The starting design is an 81-residue minibinder modelled against a DUF6794 domain-containing protein from Desulfobacterales. Every structure and every effect on binding described here comes from computation, not experiment.

Target sequence: MIPKSIGIELPLTIDEAVTTILNDLPLLDRTRLSAMGSDELYLIDREIGSQIAKDFRLWNGNDILLSDCLVAAQKFDEPTDPTFVIIHAVWQKLQDTHVLRLVKS

Starting design: HSGYLSRIIIIVLVGGYKDEDEVIELAEKLAEEKAEELGATILSSRIYVAEEGDETAYLKTAHAESPKKIGDLTIIITIKN

Co-folded model of the target and the binder:
Amino acid sequence: MIPKSIGIELPLTIDEAVTTILNDLPLLDRTRLSAMGSDELYLIDREIGSQIAKDFRLWNGNDILLSDCLVAAQKFDEPTDPTFVIIHAVWQKLQDTHVLRLVKS
Amino acid sequence: HSGYLSRIIIIVLVGGYKDEDEVIELAEKLAEEKAEELGATILSSRIYVAEEGDETAYLKTAHAESPKKIGDLTIIITIKN
Repeated sequence: MIPKSIGIELPLTIDEAVTTILNDLPLLDRTRLSAMGSDELYLIDREIGSQIAKDFRLWNGNDILLSDCLVAAQKFDEPTDPTFVIIHAVWQKLQDTHVLRLVKS
Repeated sequence: HSGYLSRIIIIVLVGGYKDEDEVIELAEKLAEEKAEELGATILSSRIYVAEEGDETAYLKTAHAESPKKIGDLTIIITIKN
């Protein structure tokens, strides 16, 4: 799910990062993420947050994306990592675009 | 005594299956077996389906708790046909 360094530009905004992630996320992973509650997203951040930061050079040169994430992080009531901001944005996009049908509860 | 229960999330992901009833039965069985293995009680669960083109994915999420000291635990069981 990594933008390749050769011939591929890094995302500079949260929206671009979301698009990049979703283009590489298989159906099974999109389904898992879409079905999670927002209070469970910390588990995803713990699992892959460091890889997202590495892939997008969040701490290693991509100051534009980092700044966008830090600004967006202010909308949360708690201190929020830039990687969680990206994950939350992916999840929010899936709420609108990934239709889950409840088949049993 | 400690008095705290560990929270457990059991996630069963199933792709490539054709029969919804069989997938539901399988997902329920696997989640129940895992909960029993951990001494946990399932408190709630849901099964979802997502379809995209020719692909189908089923997801069971089950929230459970155990009197054992396990901590917060997420268990992912993935089955792909």

The binder's second strand lies along a strand near the target's C-terminus. Binder Ile47 makes backbone hydrogen bonds with target Val103 and Lys104, binder Val49 does so with target Arg101, and binder Tyr48 rests against target residues 100 to 102. From the binder's helix, Glu20 and Glu28 form salt bridges with target Arg101 and Lys104, while Ile24 touches target Val103. Binder Leu13, Glu52, Ala57 and Ile76 meet a helical stretch of the target between Leu27 and Arg32.

Each variant carries substitutions in the binder and is compared with the template, the best design up to that point.

What would you expect E20K+Y48F to do to the strength of binding?

Result: It is predicted to weaken it greatly, and no reliable pose emerges. Lys20 puts a positive charge where glutamate paired with target Arg101, and Phe48 removes the hydroxyl from a ring lying against target Leu100, Arg101 and Leu102. Charge repulsion is plausible, but the two effects cannot be separated.

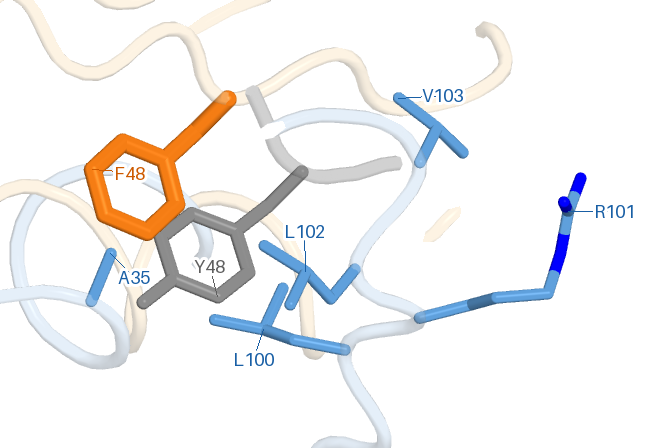
Y48F laid onto the template's pose near target Leu100, Arg101 and Leu102, with the old side chain gray, the new one orange and target residues blue. Only one of the repeated predictions is pictured each time, with dashes for its possible hydrogen bonds; a bond that most other predictions lack is treated as absent in the text.

Does the L13Q+I76V variant lose predicted affinity for the target?

Result: Yes, a great deal, and its placement becomes uncertain. Binder Leu13 lay against target Leu28, and binder Ile76 against target Arg32. Glutamine makes the first position polar and valine shortens the second, so both may loosen the fit against the target's helix.

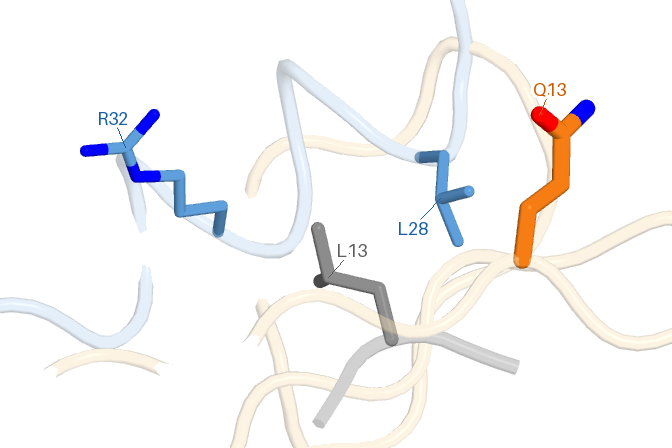
L13Q laid onto the template's pose, with target Leu28 and Arg32.

How does the R46I+H63K variant bind in the model, compared with the template?

Result: Far more weakly, with no dependable binding arrangement. Binder Arg46 reached target Leu102 and Ser105, which a short, branched isoleucine may be unable to do. Binder His63 had no consistent contact, although a new positive charge there could also matter.

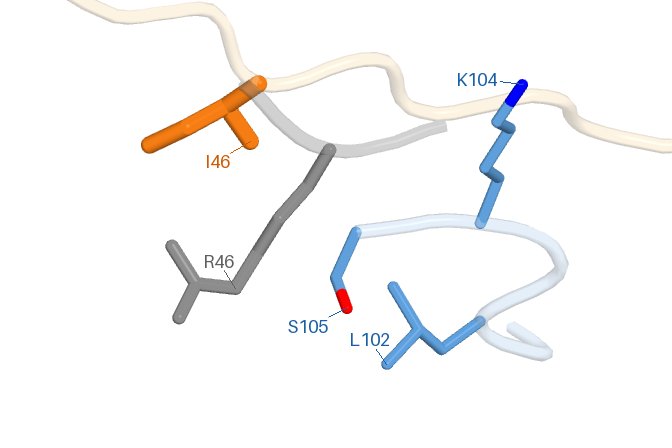
R46I laid onto the template's pose, with target Leu102, Lys104 and Ser105.

Does L13K+G15Y retain, exceed or fall short of the template's predicted binding?

Result: It falls short, and its pose is uncertain. Lysine brings a charge to the position where binder Leu13 met the hydrophobic target Leu28, while tyrosine adds bulk at a glycine that had no regular contact. Like the glutamine variant, this suggests a preference for a nonpolar residue at 13, without isolating it.

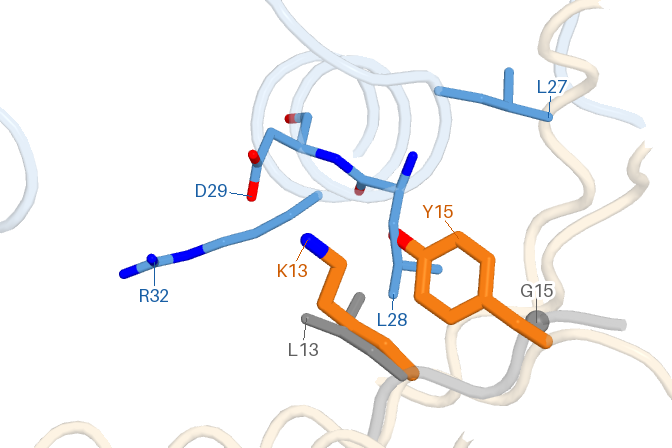
L13K+G15Y laid onto the template's pose, with target Leu27, Leu28, Asp29 and Arg32.

Is the I24Y+V49F variant predicted to be worse at binding than the template?

Result: Yes, much worse, and it finds no convincing position on the target. Binder Ile24 and Val49 both touched target Val103, with Val49 also bonded to the backbone of target Arg101. Two aromatic rings arriving together may crowd this spot and disturb the strand pairing.

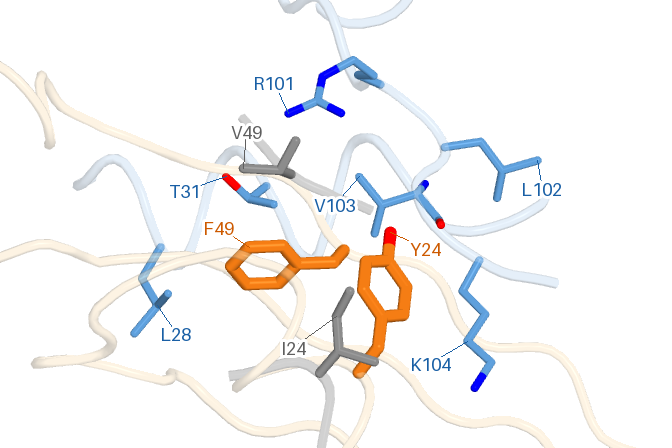
I24Y+V49F laid onto the template's pose, with target Arg101, Val103 and Lys104.

Does I11E+K60M leave predicted binding unchanged?

Result: No, it goes up, and this variant becomes the template. Binder Ile11 only grazed target Arg32, and neither Glu11 nor Met60 holds a consistent contact. Elsewhere, binder Glu20 now touches target Val103 and binder Glu55 touches target Leu27. Both substitutions make the binder more negative, which may suit this arginine-rich surface, but no direct contact of theirs explains the gain.

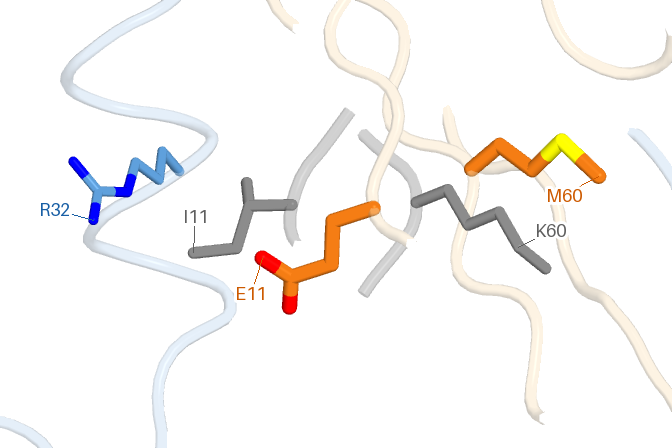
I11E+K60M, with target Arg32.

What effect on binding would you expect from V49I+A57S?

Result: Probably a large weakening, since the computed complex no longer has a trustworthy pose. Isoleucine adds a carbon at binder position 49, beside target Arg101 and Val103. Serine adds a hydroxyl where binder Ala57 nestled among target Leu27, Leu28 and Thr31. Even these small additions may fit poorly, and either could be responsible.

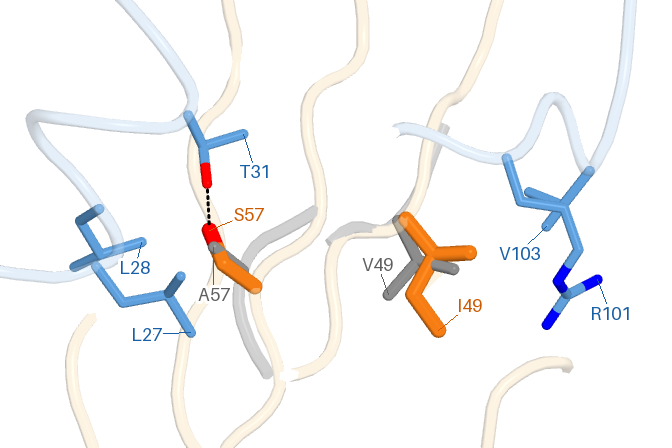
V49I+A57S, with target Leu27, Leu28, Thr31, Arg101 and Val103.

Is the D54N+L73V variant expected to lose affinity?

Result: No, predicted affinity is about the same, and the template stays. Neither binder position, 54 in a loop or 73 in the fourth strand, engages the target before or after. Binder Glu20 loses its salt bridge with target Arg101, and contacts from binder Ile24 and Ala50 also lapse, apparently at little cost.

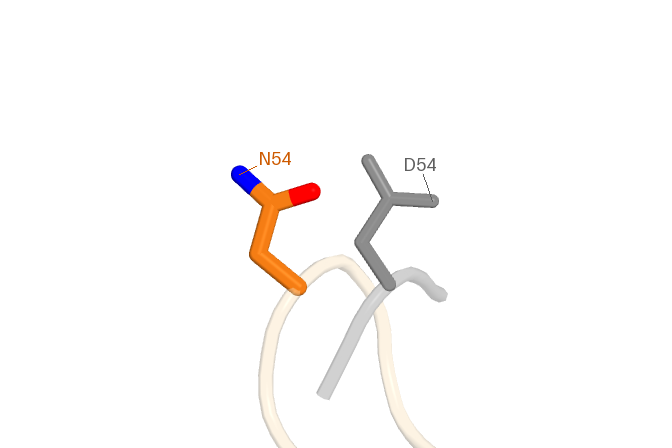
D54N, with no target residue close enough to be drawn.

Compared with the template, how tightly is V49E+H63E predicted to bind?

Result: More tightly, so both substitutions are carried forward. Binder Glu49 keeps the backbone hydrogen bond to target Arg101 and adds a salt bridge to its side chain, giving up valine's contact with target Val103. Binder Tyr58 now touches that valine, while Glu63 stays out of contact. The new charge pair is the likeliest explanation, though Glu63 may contribute.

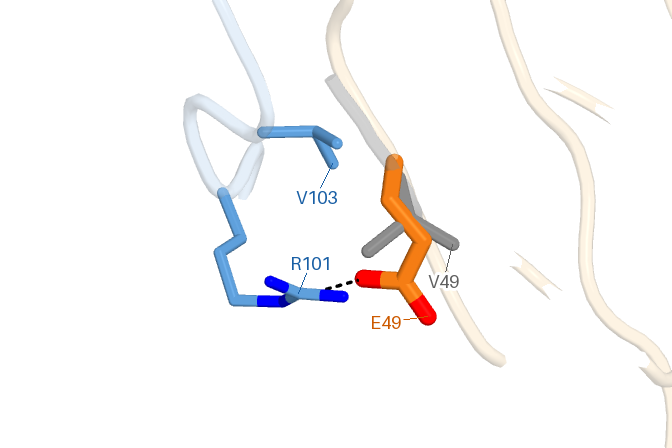
V49E, with target Arg101 and Val103.

Would R46N+E51I match, surpass or trail the template in computed binding?

Result: It trails the template. Binder Asn46 touches target Leu102, whereas the arginine reached target Ser105. Position 51 makes no lasting contact either way, and binder Tyr58 leaves target Val103. Both replacements of Arg46 shorten it and remove its charge, which may matter, but the loss of the acidic Glu51 is another candidate.

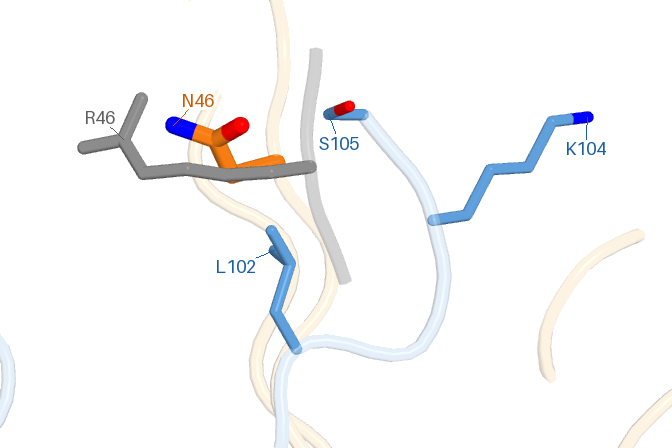
R46N, with target Leu102, Lys104 and Ser105.

Is E28Y+E52Y a worse binder than the template in the prediction?

Result: Yes, it is worse. The binder's two glutamates formed salt bridges with target Lys104 and Arg30, respectively. The tyrosines still lie against those residues, and Tyr52 hydrogen-bonds to the arginine, but neutral rings seem a poor exchange for complementary charges.

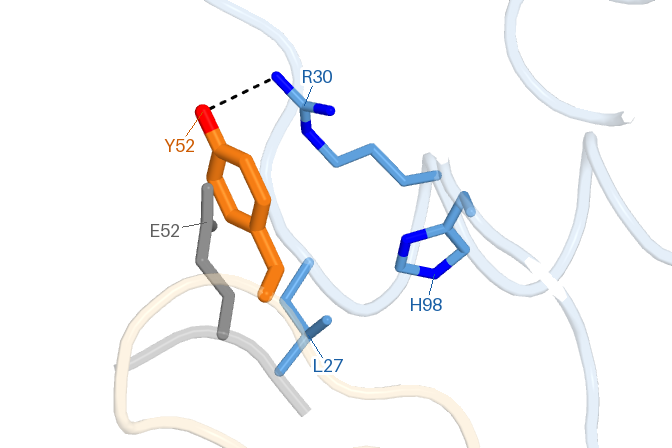
E52Y, with target Leu27, Arg30 and His98.

Does computed binding stay the same with E20Q+I24F?

Result: Yes, roughly, and the template is kept. Binder Gln20 gives up the salt bridge with target Arg101, while Phe24 extends isoleucine's contact with target Val103 to include Lys104. The extra packing may offset the lost charge, or binder Glu49 may be partner enough for the arginine. An aromatic ring at 24 is evidently tolerated in this setting.

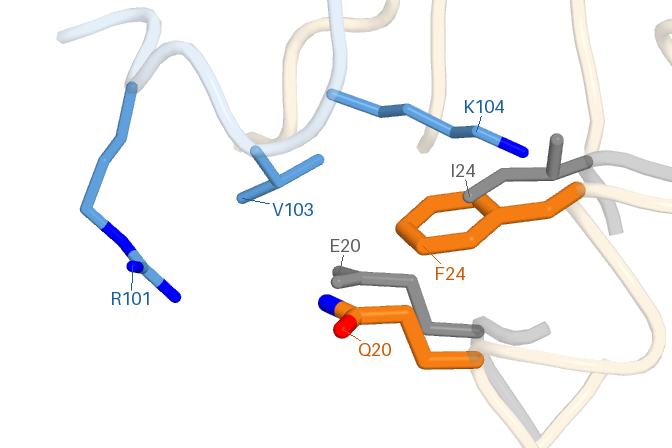
E20Q+I24F, with target Arg101, Val103 and Lys104.

What is V14K+E28A likely to do to binding strength?

Result: It is predicted to weaken it. Binder Ala28 cannot keep the salt bridge with target Lys104, and Lys14 loses valine's faint contact with target Leu28. Binder Arg7 gains a salt bridge with target Glu40, but several packing contacts disappear. Both variants lacking binder Glu28 fare worse, which points to a role for its charge.

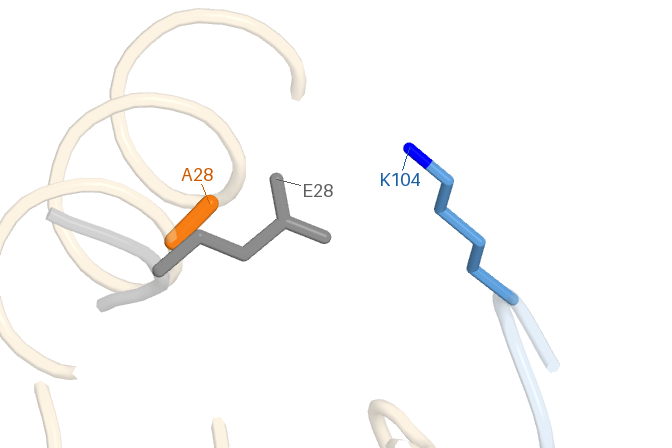
E28A, with target Lys104.

Does I24D+I47K cost the binder any predicted affinity?

Result: Yes, the loss is large, and the model cannot place the binder with confidence. Both isoleucines lay against target Val103, and Ile47 also paired with the backbone of target Val103 and Lys104. Surrounding that valine with charged groups, one of them a lysine close to the target's own, probably spoils a hydrophobic patch.

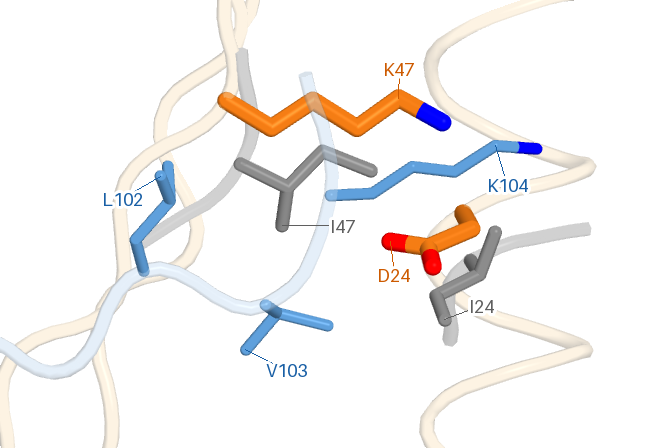
I24D+I47K laid onto the template's pose, with target Leu102, Val103 and Lys104.

How does the modelled binding of E51V+L59F compare with the template's?

Result: It is weaker. Binder Phe59 presses against target Arg32 and Ala35, which leucine only brushed, and Val51 comes just within reach of target Val99. These added contacts do not explain the decline. As with E51I, an acidic residue has been removed, so overall charge may play a part.

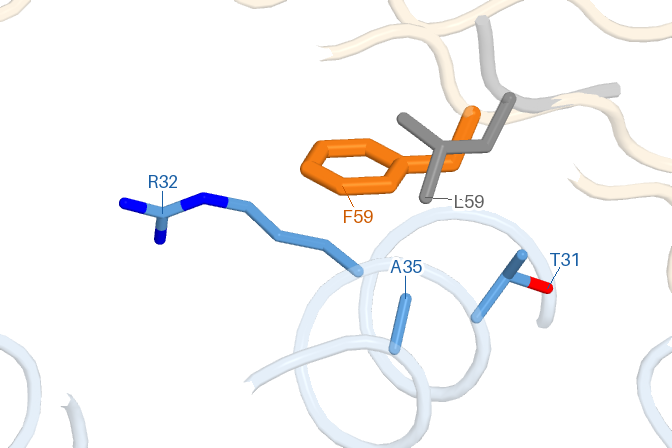
L59F, with target Thr31, Arg32 and Ala35.

Is T61I+K80Y predicted to retain, exceed or fall short of the template's binding?

Result: It exceeds it and takes over as the template. Binder Ile61 lightly touches target Ala35, where threonine had no contact, and Tyr80 touches target Leu28 less than lysine did. The contacts offer little explanation. Removing a positive charge or steadying the binder's strands might help.

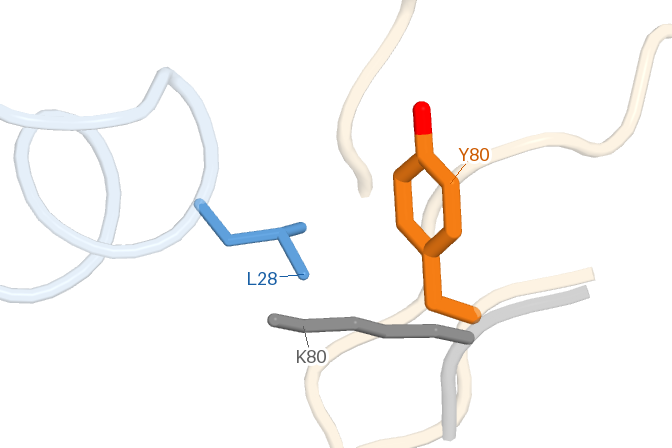
K80Y, with target Leu28.

Does the model make A64V+L73V worse at binding than the template?

Result: No, it is better, and both substitutions are kept. Neither valine contacts the target, so the effect is presumably indirect, perhaps through valine's preference for strands. Binder Arg7 gains a salt bridge with target Glu40, and binder Tyr48 and Ala57 reach target Ala35 and Thr31, while a few other contacts fade. L73V earlier appeared in a neutral variant, which hints at Val64, but the partner substitution and template were different.

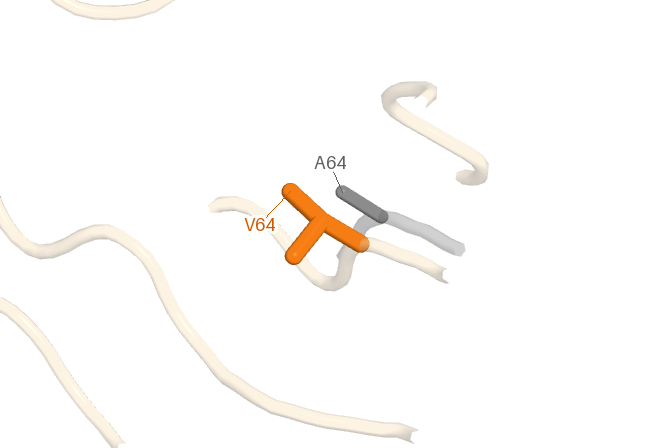
A64V, with no target residue close enough to be drawn.

Is predicted binding unaffected by V12A+I61V?

Result: No, it drops sharply. Binder Val12 and Ile61 made only glancing contacts with target Leu28 and Ala35, and the smaller replacements make none. Binder Leu13, Ala50 and Ala57 also lose contact with target Leu28, His98 and Thr31, respectively. So large an effect suggests that the trimmed side chains helped support the binder's shape.

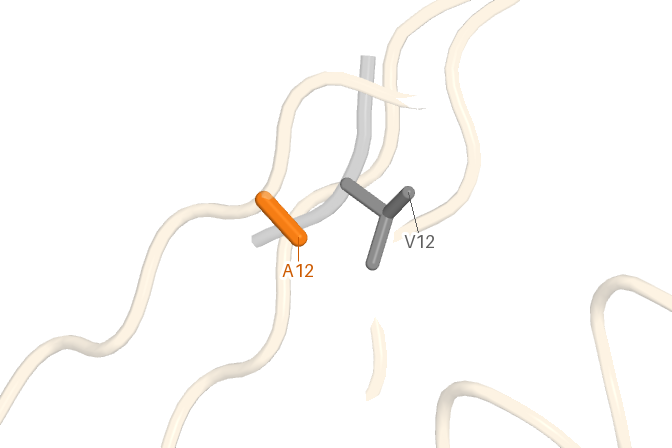
V12A, with the template laid onto the variant's pose and no target residue close enough to be drawn.

What change in binding, if any, would you expect from I47V+A57N?

Result: Probably a large weakening, according to the prediction. Binder Val47 keeps the backbone bonds and packing with target Val103 and Lys104. Asn57 keeps alanine's contacts, adds target Leu28 and hydrogen-bonds to target Thr31. The contacts do not account for the loss, although both variants with a larger, polar residue at 57 do badly, perhaps because it is costly to bury beside leucines.

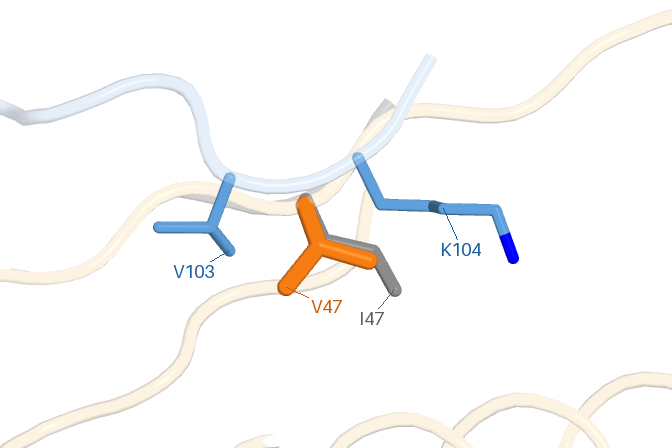
I47V, with target Val103 and Lys104.

The best design overall is the template that emerged from A64V+L73V, carrying I11E+V49E+K60M+T61I+H63E+A64V+L73V+K80Y. It is predicted to bind far better than the starting design, with a confidently modelled interface.

Final design: HSGYLSRIIIEVLVGGYKDEDEVIELAEKLAEEKAEELGATILSSRIYEAEEGDETAYLMIAEVESPKKIGDVTIIITIYN

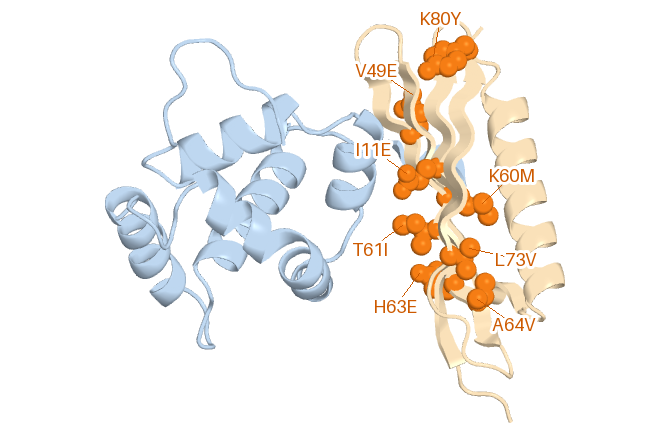
The whole final complex, with the target pale blue, the binder pale orange and the side chains that differ from the start shown as orange spheres.

What does this target want from a binder? The predictions favor a strand that pairs with the target's backbone from Arg101 to Lys104, through binder positions 47 and 49. Around it they favor hydrophobic side chains: binder Ile47 and Ile24 (or possibly phenylalanine at 24) against target Val103, and binder Tyr48 against target Leu100 and Leu102. At the target's helix they favor binder Leu13 against target Leu28, and a small, nonpolar Ala57 beside target Leu27 and Thr31.

They also favor glutamates at binder positions 49, 28 and 52, facing target Arg101, Lys104 and Arg30, while binder Glu20 appears more dispensable. Binder Arg46 seems worth keeping, as do the side chains at 12 and 61 that may support the fold.

The changes to avoid, by these predictions, are polar or charged groups at the hydrophobic contacts, neutral replacements for binder Glu28, Glu51 and Glu52, and added lysines, which appear only in variants that fare worse. Because every variant changes two positions at once, these preferences remain inferences about the individual residues.